Designing a minibinder against damage-inducible protein DinB

The surface covered on damage-inducible protein DinB is a patch of helices bordered by short strands and loops, where aromatic side chains lie among histidines and charged groups. The binder is a helical protein of 65 residues. All structures and binding outcomes here come from computation, not measurement.

Target sequence: MFRSKNDFITQYRQEGETTLACIRELTDESLTQAITELDRTLGELTWHIVQSLGAFAERAGVSVEGANYSSSMPETKAEILEEAEKVVNNTLAAYEASLTDENLNDDVDFFGHNLAKGALLYSNITHLAHHRGQMTVLMRQADLKVPGIYGPSRDSE

Starting binder sequence: QFLSMEELKKAVKDMELFDLMFLAEEILREMEESDDEDGGEELKEQFEYLLEYIDERFEQWKEQQ

Structure prediction before any mutation:
Amino acid sequence: MFRSKNDFITQYRQEGETTLACIRELTDESLTQAITELDRTLGELTWHIVQSLGAFAERAGVSVEGANYSSSMPETKAEILEEAEKVVNNTLAAYEASLTDENLNDDVDFFGHNLAKGALLYSNITHLAHHRGQMTVLMRQADLKVPGIYGPSRDSE
Amino acid sequence: QFLSMEELKKAVKDMELFDLMFLAEEILREMEESDDEDGGEELKEQFEYLLEYIDERFEQWKEQQ
């Protein structure tokens, strides 16, 4: 649970930058990479991450332009990256403008259940890290470079 | 493309709690934009099923806190 706005903003900025770095390494060809034909592809996982960042912000009571998680996945890496940059930058700016240490204790409604806004924002980070971990495995299988995440990677030099 | 009720029931077993939340919001938006009464009834049935499933999964998650 986040109890400090500055702690959340500091981590969210780093998580956003790292996620964008991963998306920049994608190619149109890599978007179809999957473990099996029954599993989500690299493109679908990436788009799920992008949509979730907007969805968590709206659930935190933060309205974000371009956070439309009902949209179908774009066909190209360039389109996915463009939307990802908008969502990351716009959610970050909206969090900077609206969050306080005090309002992190406010309850948010989660389908009839109350949880603290700081707990929701913590779940945003862990959900991102989980799916980005899946993303980096598929990036390796597609022979893409994988940026450093929480430290250097073999490709980050 | 939305699933049938049988496909939905299978799919939700492999979804994480927050993925279920996002699916519920997607269905709700489709219901609000639907001009087809028969399509709207199917979406409503799916939404109600999903809410009950989310409730069960949320209580399990909360017990682990």
């Amino acid at each position: 649970m986040f109890r400090s706005k500055n702690d959340f903003i500091t981590q969210y900025r780093q998580e956003g930058e790292t996620t964008l770095a991963c998306i920049r390494e994608l190619t149109d060809e890599s978007l179809t990479q999957a473990i099996t034909e029954l599993d989500r592809t690299l493109g679908e996982l990436t788009w799920h991450i992008v949509q979730s960042l907007g969805a968590f912000a709206e659930r935190a009571g933060v309205s974000v332009e371009g956070a439309n998680y009902s949209s179908s996945m774009p066909e190209t890496k360039a389109e996915i990256l463009e939307e990802a940059e908008k969502v990351v930058n716009n959610t970050l700016a909206a969090y900077e403008a609206s969050l306080t240490d005090e309002n992190l204790n406010d309850d948010v409604d989660f389908f009839g259940h109350n949880l603290a806004k700081g707990a929701l924002l913590y779940s945003n980070i862990t959900h991102l890290a989980h799916h980005r971990g899946q993303m980096t495995v598929l990036m390796r299988q597609a022979d893409l470079k994988v940026p450093g995440i929480y430290g250097p990677s073999r490709d980050s030099e | 493309q939305f699933l049938s009720m049988e496909e939905l029931k299978k799919a939700v077993k492999d979804m994480e709690l927050f993925d279920l939340m996002f699916l519920a919001e997607e269905i709700l938006r489709e219901m609000e934009e639907s001009d087809d009464e028969d399509g709207g009834e199917e979406l409503k049935e799916q939404f109600e099923y999903l809410l009950e499933y989310i409730d069960e999964r949320f209580e399990q998650w909360k017990e682990q806190q």

Each design changes the working design, meaning the best binder so far, and is compared with it. The starting sequence fills that role first, although it cannot be placed on the target with confidence.

Glu16Ala is predicted to match the working design. It removes an acidic side chain from a binder loop, but the binding position is uncertain both before and after, so there are no contacts to interpret. Glu16 stays.

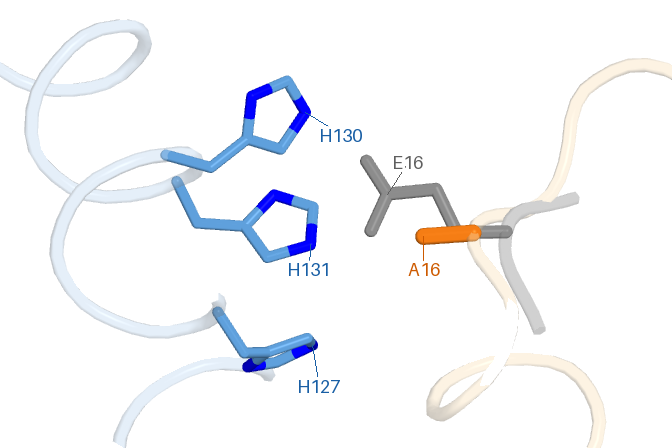
Glu16Ala near the target's His127, His130 and His131, with the old side chain gray, the new one orange and target residues blue. Dashes in these pictures mark polar contacts in a single prediction; the description keeps to bonds found in a majority of the models.

Glu25Met makes the predicted interaction much stronger. The binder now has a well-defined position, with Met25, in its second helix, lying against the target's Ala55, Glu58, Arg59 and Tyr69. A flexible nonpolar chain probably suits the carbon-rich parts of these residues, whereas glutamate would bring a negative charge close to the target's Glu58. Met25 enters the working design.

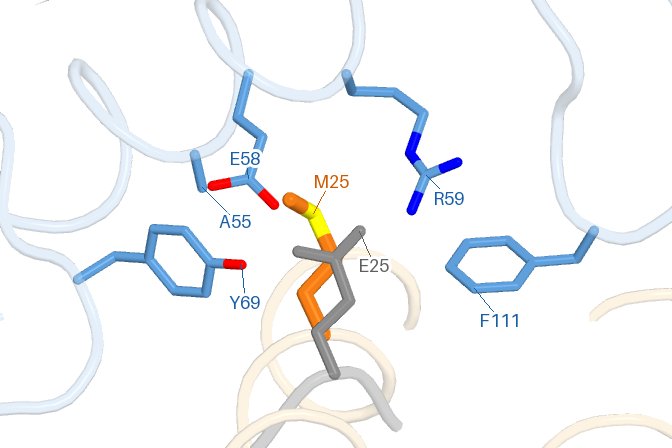
Glu25Met with the target's Ala55, Glu58, Arg59, Tyr69 and Phe111.

With Ala24Ser, the binder is expected to bind less tightly. Either residue rests against the target's Phe111 from the second helix, so the likely cost is a polar hydroxyl beside a nonpolar ring, perhaps along with serine's weaker preference for helices. Ala24 stays.

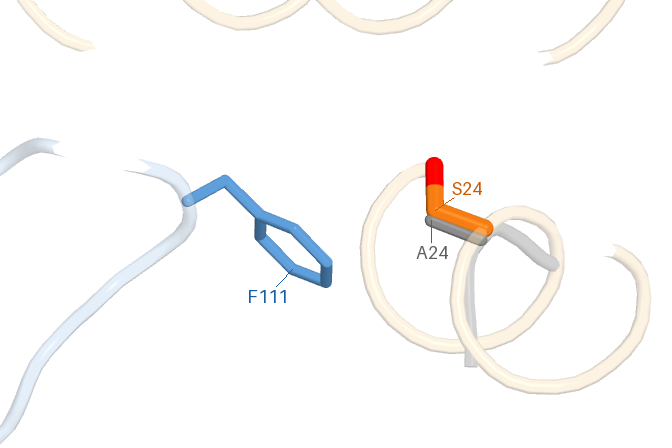
Ala24Ser beside the target's Phe111.

Phe58Leu is likely to be very detrimental to binding. From the binder's third helix, Phe58 covers the target's strand residues Phe110, His113 and Leu115, and with leucine the model no longer places the binder reliably. Leucine is also hydrophobic, which suggests that the ring's reach and flat shape matter. Phe58 is retained.

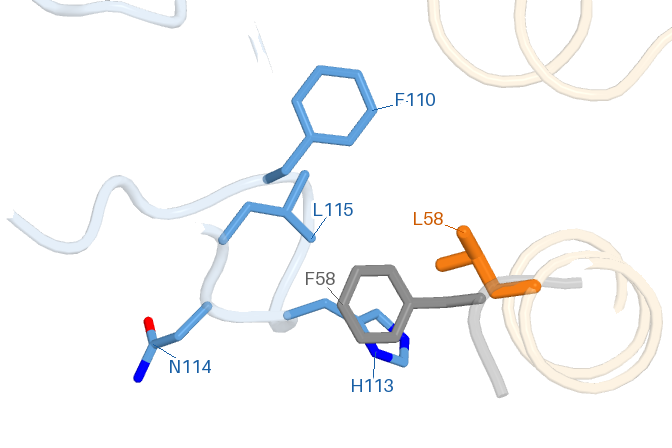
Phe58Leu with the target's Phe110, His113, Asn114 and Leu115.

The Asp19Tyr change badly hurts predicted binding. Asp19, in the binder's second helix, hydrogen-bonds to the target's His48, His127 and His131, while the tyrosine variant has no dependable binding position. A compact carboxylate can accept hydrogen bonds from several directions, an arrangement that a bulky phenol probably cannot reproduce. Asp19 stays.

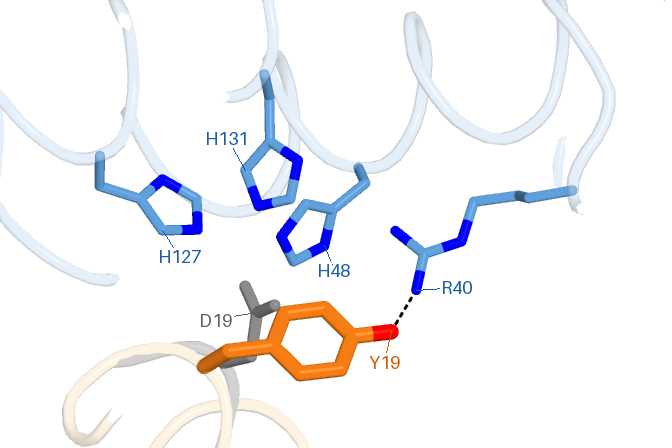
Asp19Tyr among the target's Arg40, His48, His127 and His131.

Glu26Lys outperforms the working design in the prediction. Glutamate at this second-helix position only grazes the target's Tyr69, whereas lysine lies against it, plausibly because its longer carbon chain covers more of the ring. The binder's Arg29 loses its contact with the target's Ser70, but Lys26 is carried forward.

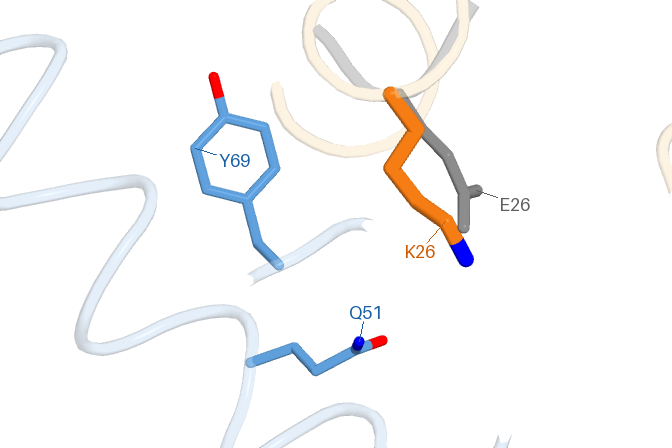
Glu26Lys with the target's Gln51 and Tyr69.

Asp55Ala weakens the modelled interaction. Asp55, in the binder's third helix, forms a hydrogen bond with the target's His113. Alanine cannot make that bond and hardly reaches the histidine, which probably explains the loss. Asp55 remains.

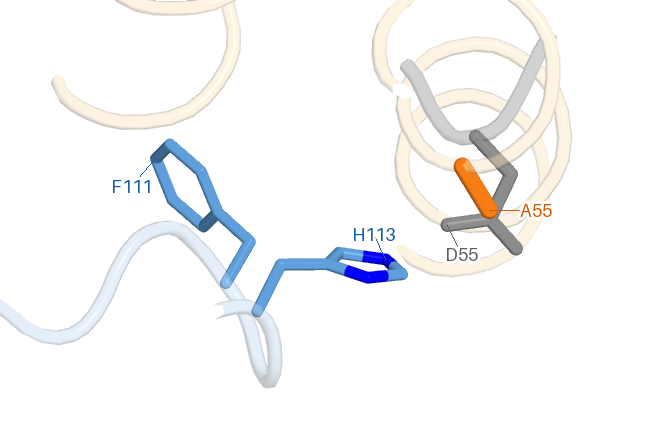
Asp55Ala near the target's Phe111 and His113.

With Asp55Gln, the binder is predicted to bind far less tightly. Glutamine still hydrogen-bonds to the target's His113, so that bond alone is not enough. Meanwhile the target's Phe111 loses the binder's Ile54 and picks up Met25. The longer side chain may disturb the local fit, though these contacts do not account for so large a drop. The change is discarded.

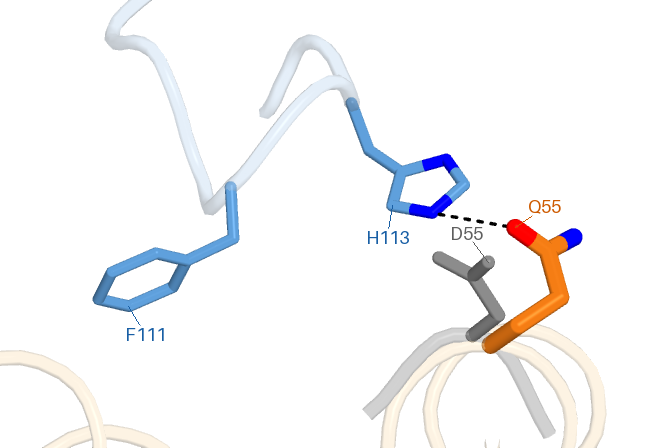
Asp55Gln near the target's Phe111 and His113.

Phe47Leu is likely to be neutral for binding. Phe47 reaches the target's Phe111 from the binder's third helix, and leucine makes no lasting contact with the target. This ring pairing appears dispensable, perhaps because other binder residues also surround Phe111. With nothing gained, Phe47 stays.

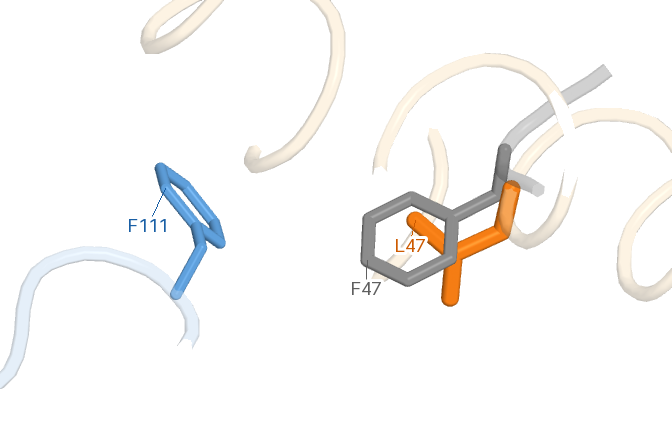
Phe47Leu beside the target's Phe111.

The Leu51Asp change is about neutral for predicted binding. One helical turn along from Phe47, the binder's Leu51 also leans on the target's Phe111, which aspartate only brushes. New contacts may compensate, as the binder's Phe18 meets the target's Leu120 and its Arg29 regains the target's Ser70. Leu51 is kept.

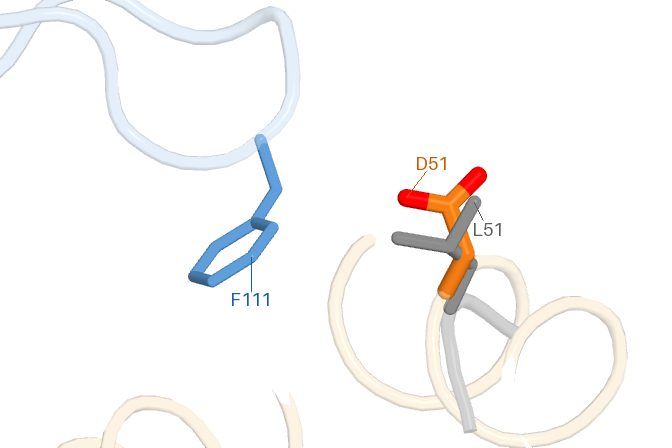
Leu51Asp beside the target's Phe111.

Phe18Tyr falls far below the working design in predicted binding. The binder's Phe18, in the second helix, nestles among the target's Phe56, Phe110, Ser123 and His127. Adding just a hydroxyl leaves the binder's placement uncertain, suggesting that the pocket lacks either room or a hydrogen-bond partner for it. Phe18 stays.

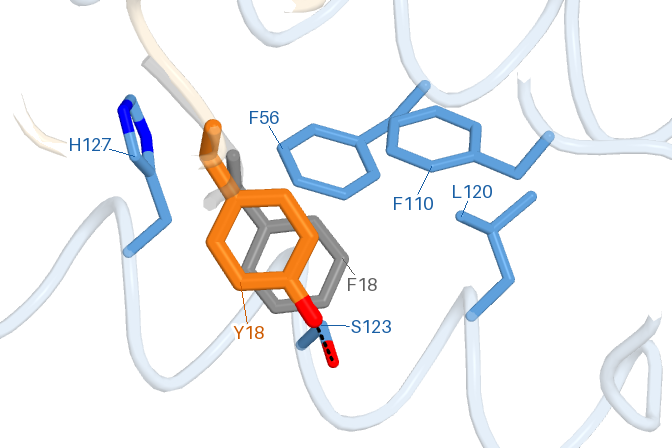
Phe18Tyr among the target's Phe56, Phe110, Leu120, Ser123 and His127.

Phe22Ile strengthens the predicted interaction. From the binder's second helix, phenylalanine spreads over the target's His48, Gln51, Ser52, Ala55 and Tyr69, while isoleucine holds only Ser52. However, the binder's Lys26 gains a hydrogen bond to the target's Gln51. The smaller side chain may relieve crowding and let its neighbor reach that partner. Ile22 joins the working design.

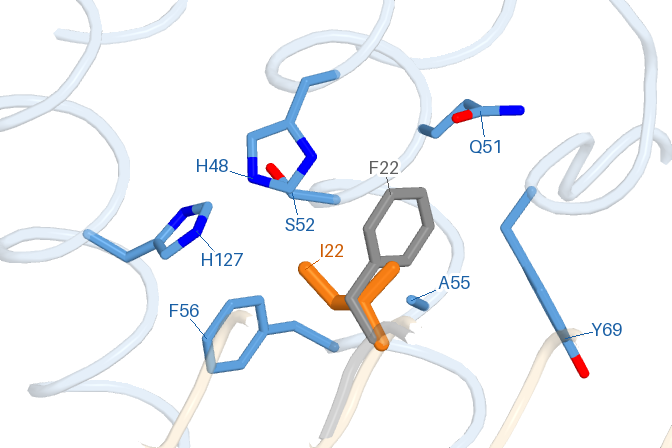
Phe22Ile with the target's His48, Gln51, Ser52, Ala55 and Tyr69.

With Ile27Val/Leu28Glu/Tyr53Lys, the binder is expected to bind more tightly. In its second helix, position 28 trades a glancing contact with the target's Phe111 for a salt bridge to the target's Arg59, and Phe18 gains contact with the target's Leu120. Binder positions 27 and 53 make no persistent target contact before or after. The charge pairing is a plausible contributor, but no design separates these changes, and all three are carried forward.

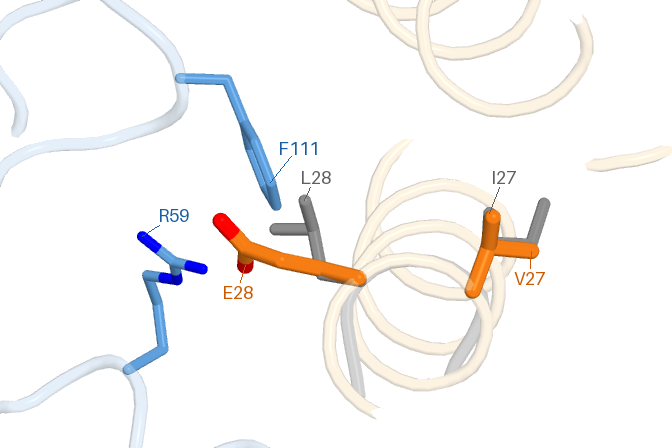
Leu28Glu and Ile27Val with the target's Arg59 and Phe111.

Arg29Val is likely to leave binding about the same. Arg29, in the binder's second helix, forms a salt bridge with the target's Glu58 and both hydrogen-bonds to and lies against its Tyr69. Valine gives up the polar bonds but touches the target's Tyr69 and Ser70. Those bonds may add little here, or the packing may replace them. Arg29 stays.

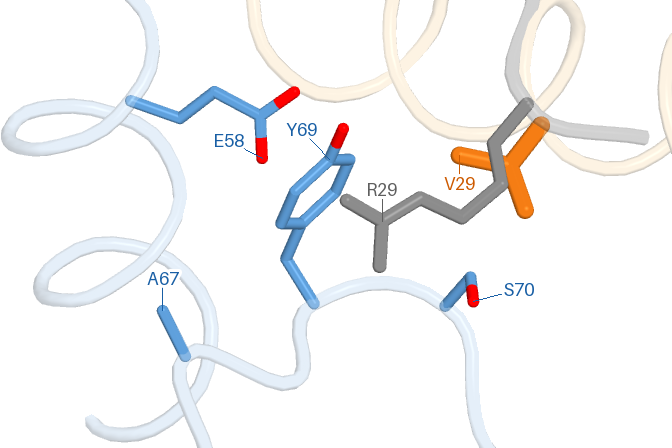
Arg29Val with the target's Glu58, Ala67, Tyr69 and Ser70.

The Asp55Ser change is neutral for predicted binding. Serine preserves the hydrogen bond to the target's His113, while the binder's Ile54 and Phe58 add contacts with the target's Phe110 and Leu115, respectively. Taken with alanine and glutamine, this suggests that the position needs a short hydrogen-bonding side chain, not necessarily a charged one. Asp55 is retained.

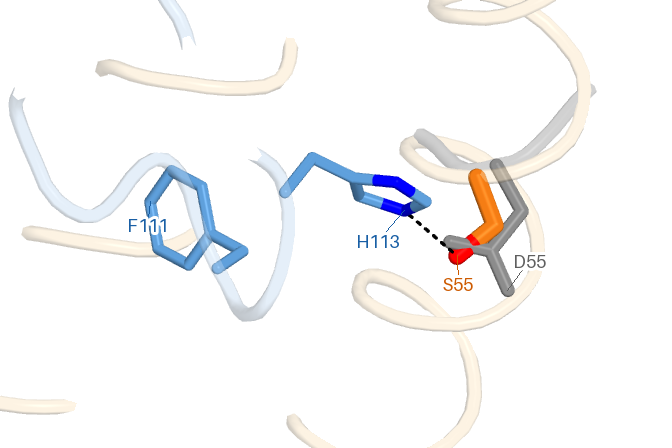
Asp55Ser near the target's Phe111 and His113.

Ile54Lys underperforms the working design in the model. Isoleucine, in the binder's third helix, rests on the target's Phe111. Lysine instead lies along the target's Phe110 and His113, hydrogen-bonding to His113 and the Phe111 backbone. Elsewhere, the binder's Met25 replaces Met21 against Phe111, and its Phe18 loses the target's Leu120. The new bonds apparently do not repay the disturbed hydrophobic packing, and Ile54 stays.

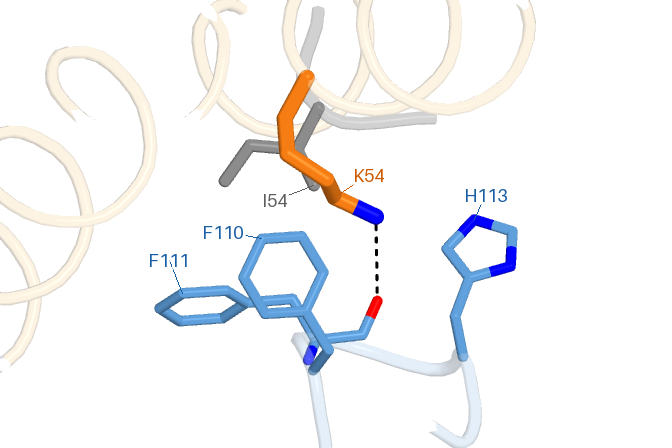
Ile54Lys with the target's Phe110, Phe111 and His113.

Lys26Leu/Arg29Leu/Phe58Ser makes the predicted interaction much weaker. Both leucines sit against the target's Ala55 and Tyr69, but the polar bonds to its Gln51, Glu58 and Tyr69 disappear. Ser58 gives up the ring's contacts with the target's Phe110 and His113. The binder shifts, and its Leu17, Phe18 and Met21 lose contacts while Ile22 and Met25 gain others. Removing the ring is a suspect, given Phe58Leu, but the effects cannot be separated. None of these changes is kept.

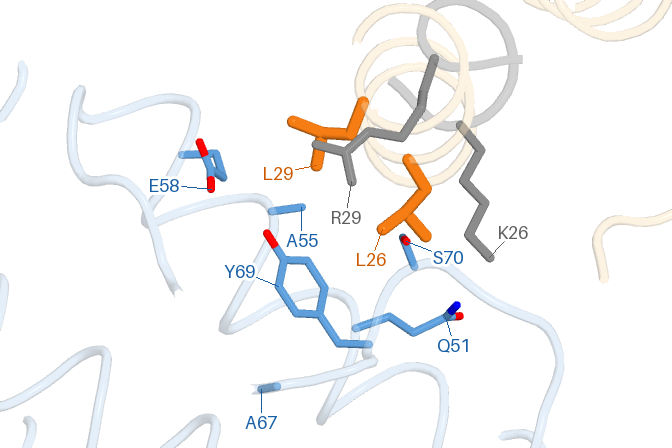
Arg29Leu and Lys26Leu with the target's Gln51, Ala55, Glu58 and Tyr69.

The best design overall carries Phe22Ile/Glu25Met/Glu26Lys/Ile27Val/Leu28Glu/Tyr53Lys. It has a confidently modelled interface and is predicted to bind far better than the starting sequence.

Final binder sequence: QFLSMEELKKAVKDMELFDLMILAMKVEREMEESDDEDGGEELKEQFEYLLEKIDERFEQWKEQQ

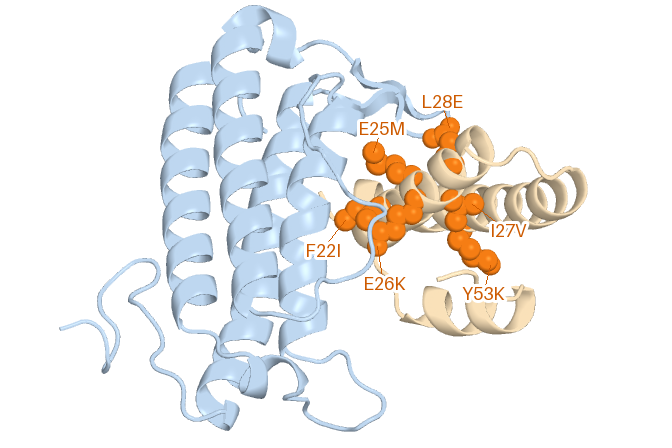
The final complex, with the target pale blue, the binder pale orange and side chains that differ from the start as orange spheres.

On this target, the predictions favor a second helix with phenylalanine at binder position 18, in the pocket by the target's Phe56 and Phe110, and aspartate at 19, facing its histidine cluster. Methionine at 25 brings the largest predicted gain. Around it, they favor isoleucine over phenylalanine at 22, alanine at 24 and lysine at 26. Glutamate at 28 complements the target's Arg59, though its benefit is not isolated.

In the binder's third helix, they favor phenylalanine at 58 over the target's strands, hydrophobic isoleucine at 54 against its Phe111, and a short polar residue at 55 for its His113. Binder positions 29, 47 and 51 tolerate the single replacements tried. The changes to avoid are tyrosine at 18 or 19, serine at 24, lysine at 54, alanine or glutamine at 55, and loss of the ring at 58.